The target is a DUF1249 domain-containing protein from a Gammaproteobacteria bacterium.

Target sequence: MKTLPKTSTHLNVCGSNFFKLRKLLQDFEGPRKSFEKSISKNEKVLIKFNLLSKTKHTLTYEVKHIHPEDSLNDFLIRFCVFIDAKMVEVISFQGEKPFPFYIKNKSVLQSSDEKHQQNTFFFDLLENLLTFAEEIIE

Starting minibinder sequence: SLLEILKRYHKIFLELLEKGDYEEFAKEFFRFLREFKEELEKSGNEELKKIYDSYPISPDDGHNHPPHFYPLKDFVEENE

Predicted complex (target, then binder):
Amino acid sequence: MKTLPKTSTHLNVCGSNFFKLRKLLQDFEGPRKSFEKSISKNEKVLIKFNLLSKTKHTLTYEVKHIHPEDSLNDFLIRFCVFIDAKMVEVISFQGEKPFPFYIKNKSVLQSSDEKHQQNTFFFDLLENLLTFAEEIIE
Amino acid sequence: SLLEILKRYHKIFLELLEKGDYEEFAKEFFRFLREFKEELEKSGNEELKKIYDSYPISPDDGHNHPPHFYPLKDFVEENE
């Protein structure tokens, strides 16, 4: 018997990311939300979410991870939120990550492995933000 | 019509996703892709064909899910 394990795994990640994101962004209220997270005693990173576009069924966002003194760890993720399906999917990634499985060619169409890796990274990012980040007012 | 196909499969997909029946969802998604392609060819919409052709058709790719459905639906609804 052949199942579709990659599809099922991907859909589970996308669904989990939706609920984490909805919680973090307070039901997608407003076009911008920013966070800061301490990485050491005197070192903080800035995380900025911006709504890029909205259609009837889809929100398109970007999130920027900004390290003020070490731009080598900066990244930008663009992602789509599908409200009716309660799903989130990463559509592009720019930058380097501290984790070993970064995608380096961000303008190229994603393979299934790259798509899964990026959405799993987004899962980890959202968990980290929900646990350790504090919202800031700009 | 393209819009009627999208409306019908949208309802089917939401029901299957709510039940967590991802195996049946994937099967229905392939059926949707074939049915949509057939109607798309009749329409002659070259811009929509480019969007459709950007999708791989492998059942194991993780591309037979709502994220690939909604760009098609958004396009058709905005141009209808």

Every structure here is computed, and every effect comes from a model's assessment of the interface rather than from a measurement.

## Step 1: L14A and Y70H

The L14A/Y70H variant's affinity is estimated to be far lower than that of its parent, the starting design. In the parent, binder L14 rests against target D84 and A85, while binder Y70 lies across target H57, F82 and A85. The variant cannot be placed reliably. Both mutations shrink side chains on this patch and probably leave it poorly covered, though their effects cannot be separated.

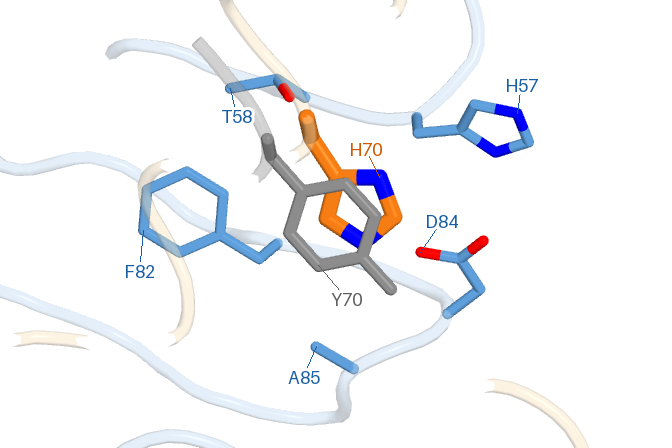
Y70H beside target H57, F82 and A85, with the old side chain gray, the new one orange and target residues blue. Throughout, dashed lines are the polar contacts of just the one model drawn; the text goes by what most predictions agree on, which may be fewer bonds.

## Step 2: A26Y, D61N and E77Q

The A26Y/D61N/E77Q variant is predicted to bind far less avidly than the parent. Binder A26 originally grazes target L4 and T7, binder D61 brushes target S112, and binder E77 hydrogen-bonds to target H57. No convincing complex emerges afterward, so crowding by the tyrosine and loss of negative charge both remain possible causes.

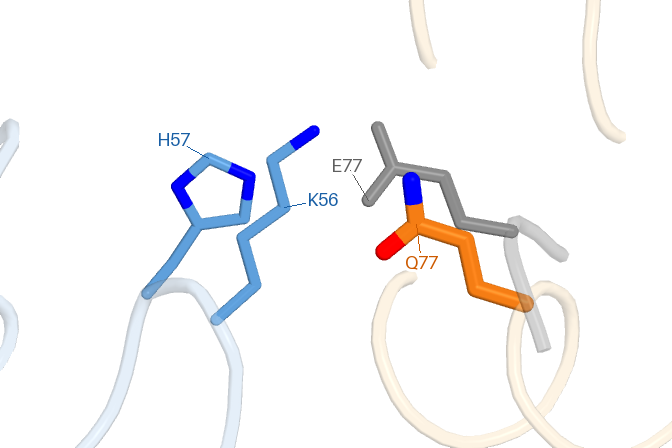
E77Q with target K56 and H57.

## Step 3: K27R and P66I

With K27R and P66I, the binder is a stronger predicted hit, and it becomes the new parent. In binder helix 4, P66 meets target A85, whereas I66 also reaches target F82. R27, in binder helix 2, gains only a glancing contact with target M1. Binder N64 settles against target L11, while binder H65 gives up target H10, L11 and E89. Fuller hydrophobic contact from isoleucine is a plausible source of the gain, but neither mutation is tested alone.

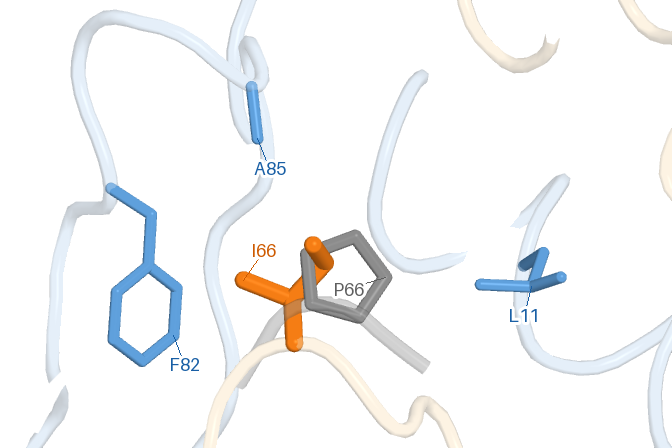
P66I with target L11, F82 and A85.

## Step 4: D60H and D61E

What D60H and D61E do, basically, is reduce predicted binding. In the binder's loop, H60 loses the aspartate's light contact with target L4 and K6, while E61 still skims target S112. The binder shifts, and its N64 comes away from target L11. These peripheral aspartates may help to position the loop.

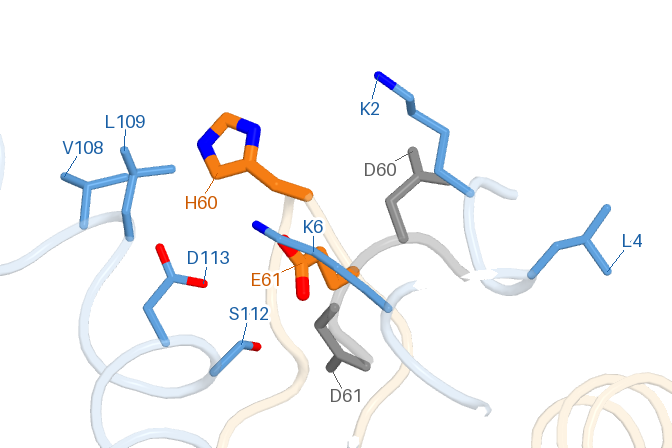
D60H and D61E with target L4, K6 and S112.

## Step 5: E23D, D74W and F75Y

Estimated affinity for the E23D/D74W/F75Y variant falls far below the parent's. Beforehand, binder E23 grazes target K2, binder D74 hydrogen-bonds to target T55, and binder F75 has no consistent partner on the target. Tryptophan cannot accept a hydrogen bond as aspartate does, which may contribute, but the variant's placement is too uncertain to tell.

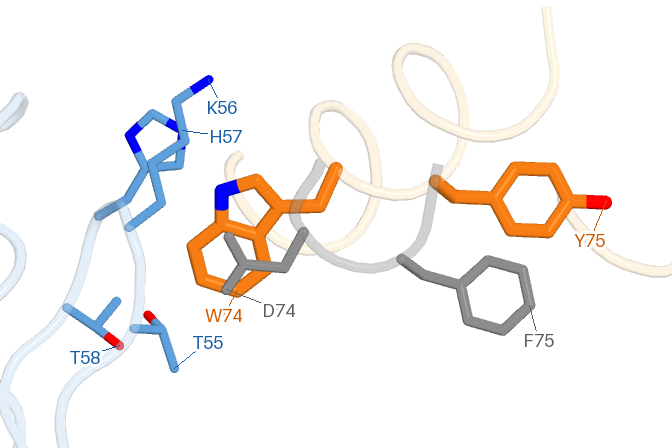
D74W and F75Y with target T55, K56, H57 and T58.

## Step 6: Y22A, I66M and Y70L

The Y22A/I66M/Y70L variant is expected to bind much less avidly than the parent. Binder Y22, in helix 2, lies against target S8 and L11 and hydrogen-bonds to target N12. Binder I66 and Y70 share target F82. Removing both aromatic rings probably strips away much of the contact surface, and the model finds no dependable arrangement.

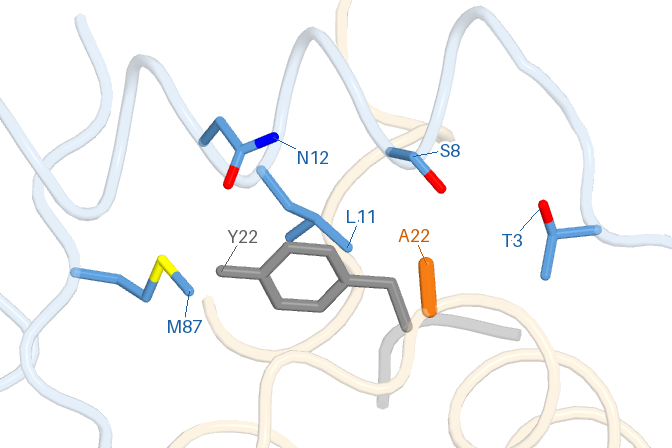
Y22A overlaid on the parent's pose, with target S8, L11, N12 and M87.

## Step 7: F25I and E77Q

F25I with E77Q gives a far weaker predicted hit than the parent. Binder F25 normally touches target L11, while binder E77 forms a salt bridge to target K56 and a hydrogen bond to target H57. The new contacts are unresolved, but isoleucine has less reach than phenylalanine and glutamine cannot form a salt bridge, so either could be costly.

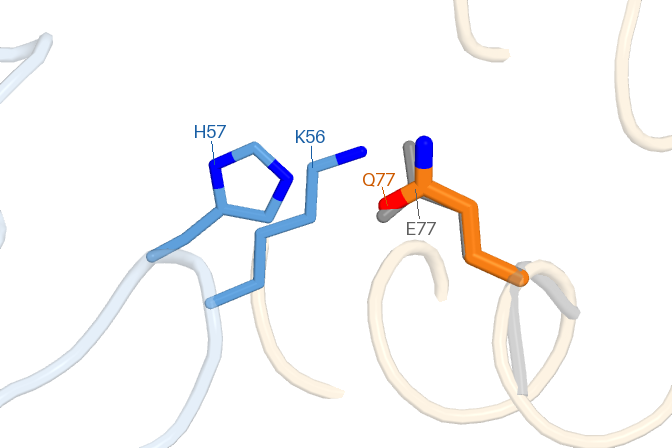
E77Q overlaid on the parent's pose, with target K56 and H57.

## Step 8: P59S, N64L and E77L

Together, P59S, N64L and E77L sharply reduce computed binding. Binder N64 contacts target L11 and hydrogen-bonds to target E89, but in the variant's shifted pose L64 meets target T7 instead. Binder L77 loses the links to target K56 and H57, and binder position 59 has no stable contact either way. New contacts from binder H10, H63 and H65 do not compensate. The leucines seem poorly suited to positions with polar partners.

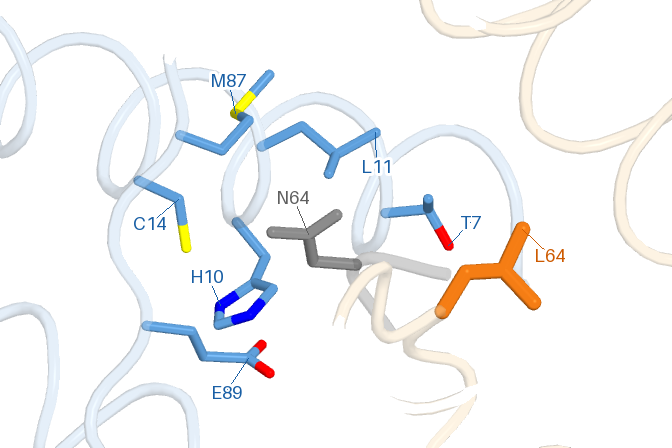
N64L with target T7, L11 and E89.

## Step 9: L17Y and E23K

The L17Y/E23K variant's affinity is estimated to be much lower than the parent's. Binder L17, in helix 1, sits at the edge of target A85 and M87, and binder E23 is just within reach of target K2. Tyrosine might be too bulky, or the lysines might repel each other, but there is no trustworthy complex in which to check.

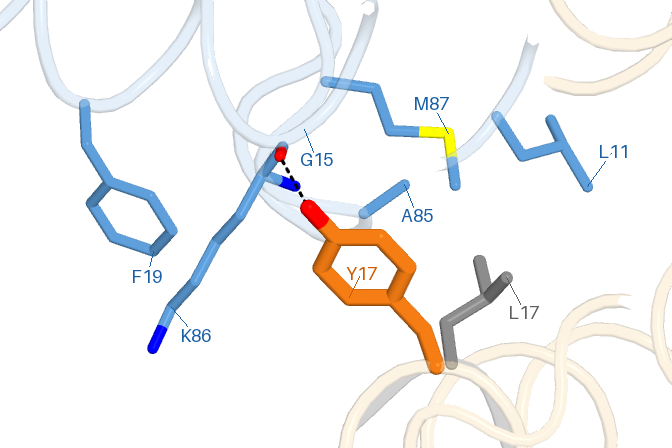
L17Y with target A85, K86 and M87.

## Step 10: E23R and I66Q

The E23R/I66Q variant is expected to hold the target far less tightly than the parent does. Binder I66 offers a nonpolar surface to target F82 and A85, which glutamine's amide would match poorly. Binder R23 also reverses the charge near target K2. Both explanations are inferred from the parent, since the variant has no well-defined binding mode.

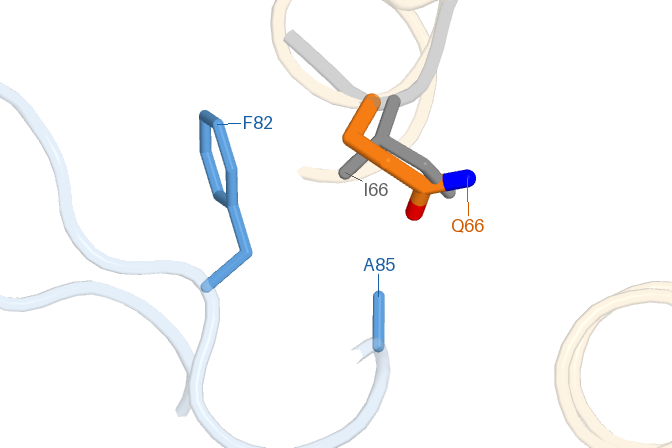
I66Q with target F82 and A85.

## Step 11: Y22R and D60F

Carrying Y22R and D60F, the binder is modelled as a much weaker hit than the parent. It trades the ring against target S8 and L11 for a flexible, charged chain, and the aspartate near target L4 and K6 for a large hydrophobe. Either could mismatch its surroundings, and the variant fails to dock convincingly.

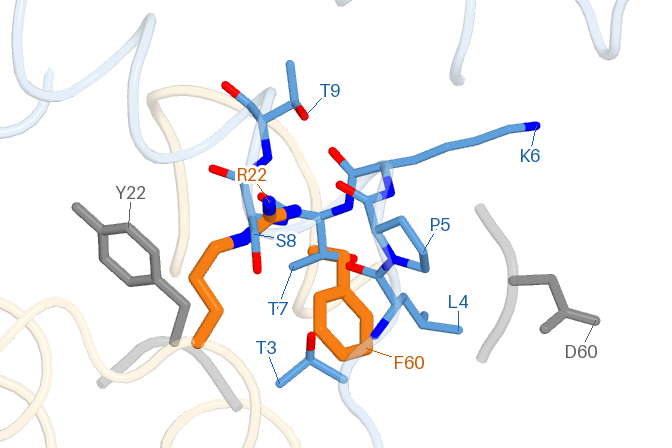
D60F and Y22R overlaid on the parent's pose, with target L4, K6, T7 and S8.

## Step 12: L14Y, Y22N and E23R

The net effect of L14Y, Y22N and E23R is a large drop in predicted binding. The binder gains bulk against target D84 and A85, loses its ring at target S8 and L11, and again turns positive near target K2. No reliable structure results. Every variant with a basic residue at binder position 23 has fared badly, though always alongside other mutations.

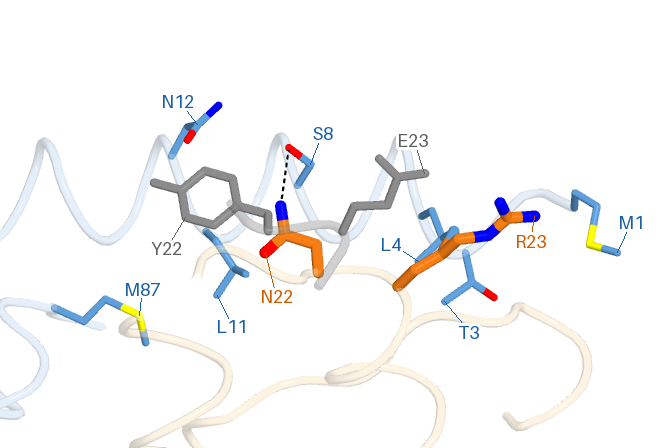
Y22N and E23R with target L4, S8, L11 and N12.

## Step 13: Y22F, H63F and P71G

The Y22F/H63F/P71G variant has a higher estimated affinity than the parent, and all three mutations carry forward. Binder F22 stays against target S8 and L11 without the hydrogen bond to target N12, suggesting that the ring matters more than the hydroxyl. Binder H63 only skims the surface, whereas F63 lies against target H10, S112 and K115. Binder G71, like the proline, makes no lasting target contact.

Elsewhere, binder N64 exchanges its contact with target L11 for a hydrogen bond to target K115, binder I66 moves from target A85 to M87, and binder E77 loses its salt bridge. The closer fit of F63 may help, but its share is not isolated.

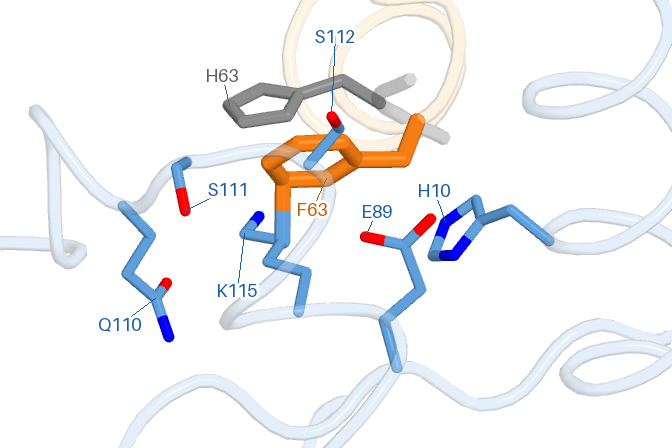
H63F with target H10, S112 and K115.

## Step 14: D74W

The D74W variant is predicted to bind less avidly than the new parent. The binder's tryptophan still touches target T55 but loses the aspartate's hydrogen bond to it, and binder E77 loses its hydrogen bond to target H57. Here the cost belongs to a single mutation, probably because the bulky indole disturbs this polar edge of the interface.

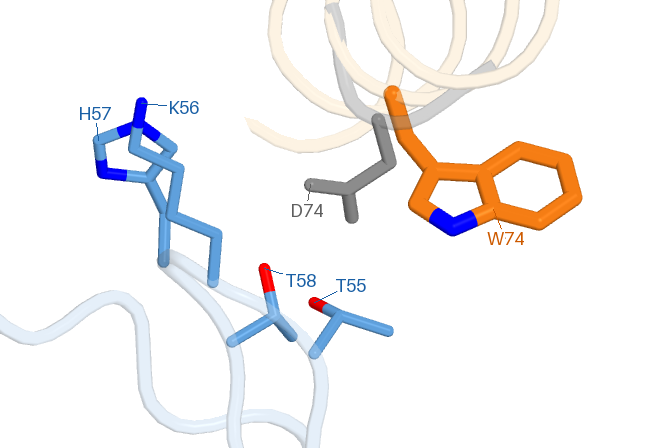
D74W with target T55, K56 and H57.

## Step 15: E23D, F63Y and P67R

With E23D, F63Y and P67R, the binder is a comparable predicted hit to the parent, which is retained. Binder D23 leaves target L4 for K2 and hydrogen-bonds to target T3. Binder Y63 keeps the phenylalanine's partners, adding target K6 and a backbone hydrogen bond to target K115. Binder R67 keeps target F82 and swaps target E89 for I91, but brings positive charge close to target K115. That repulsion, with a lost backbone hydrogen bond from binder G62 to target T7, may cancel the gains.

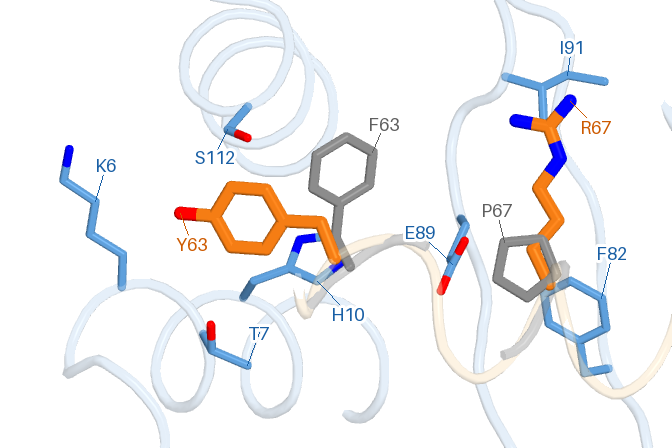
F63Y and P67R with target K6, H10, F82, I91 and S112.

## Step 16: K73L

What K73L does is boost predicted binding, and this variant becomes the parent. Both lysine and leucine lean on target H57 from binder helix 4, but leucine offers the ring an uncharged, less flexible surface, which may explain the improvement. The loop adjusts too: binder N64 regains target L11 and hydrogen-bonds to target E89 in place of K115, while binder F63 releases target H10.

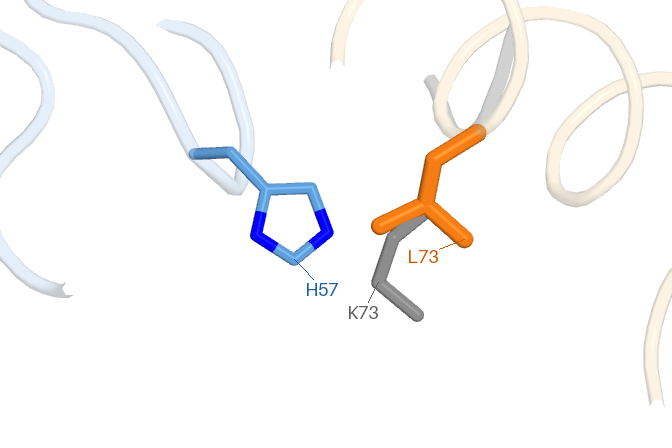
K73L with target H57.

## Step 17: D61N, L73K and D74L

Affinity with D61N, L73K and D74L is estimated to be far below the parent's. L73K undoes the favorable change at target H57. Binder D61 hydrogen-bonds through its backbone to target T7 and S112, which asparagine could also do, and binder D74 now only brushes target T55, H57 and T58. The variant cannot be positioned with confidence, and the parent's contacts do not fully explain so large a loss.

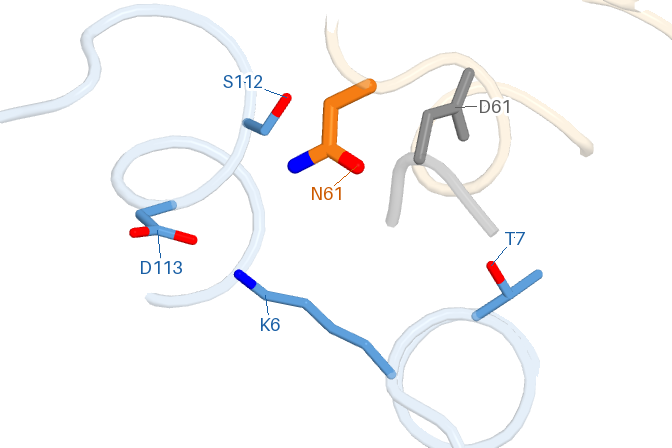
D61N with target K6, T7, S112 and D113.

## Step 18: A26L and D74W

The A26L/D74W variant is expected to bind less avidly than the parent. Binder L26 reaches target M1 and T7, where alanine only grazes target L4 and T7, and binder W74 rests on target T55. Binder F63 gains contacts, but binder N64 loses target L11 and E89. The result agrees with the cost of D74W alone, leaving the effect of A26L uncertain.

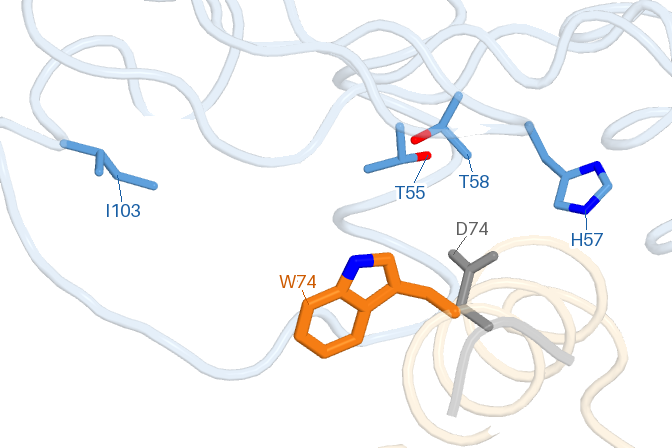
D74W with target T55, H57 and T58.

## The final design

The best design is that of step 16, carrying Y22F, K27R, H63F, P66I, P71G and K73L. It is predicted to bind far better than the starting design, through a confidently modelled interface.

Final sequence: SLLEILKRYHKIFLELLEKGDFEEFAREFFRFLREFKEELEKSGNEELKKIYDSYPISPDDGFNHIPHFYGLLDFVEENE

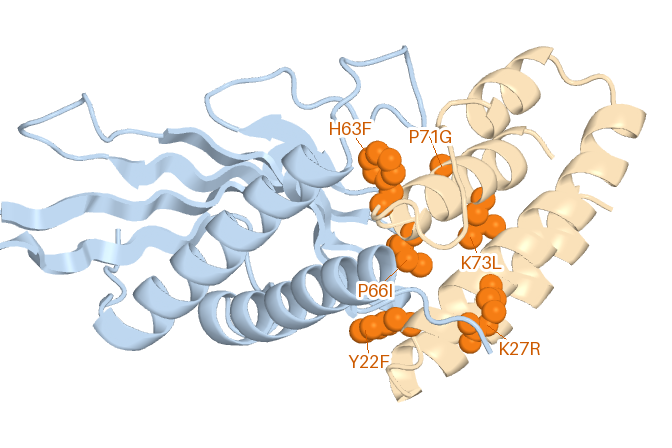
The final complex, with the target pale blue, the binder pale orange and side chains that differ from the start as orange spheres.

## What this target wants

The predictions favor a largely hydrophobic center. Binder F22 and F25 supply aromatic rings at target L11, binder L14 and L17 supply aliphatic surface at target A85, and binder I66, P67 and Y70 gather around target F82. Against target H57, leucine is preferred to lysine at binder position 73, the only gain traced to a single mutation.

Around that center, the favored design makes specific polar contacts. The backbone of binder residues 59 to 62 hydrogen-bonds to target T7 and S112, followed by an aromatic residue at position 63. Binder N64 offers an amide to target E89, and acidic binder E18 and E77 pair with target K86 and K56, respectively.

The clearest thing to avoid is tryptophan at binder position 74. On evidence from combined mutations only, the predictions also disfavor removing the binder's rings at 22 and 25, shrinking Y70, making 66 polar or 23 basic, and replacing D60, D61, N64 or E77. Added bulk appears to help only when the surrounding polar contacts largely survive.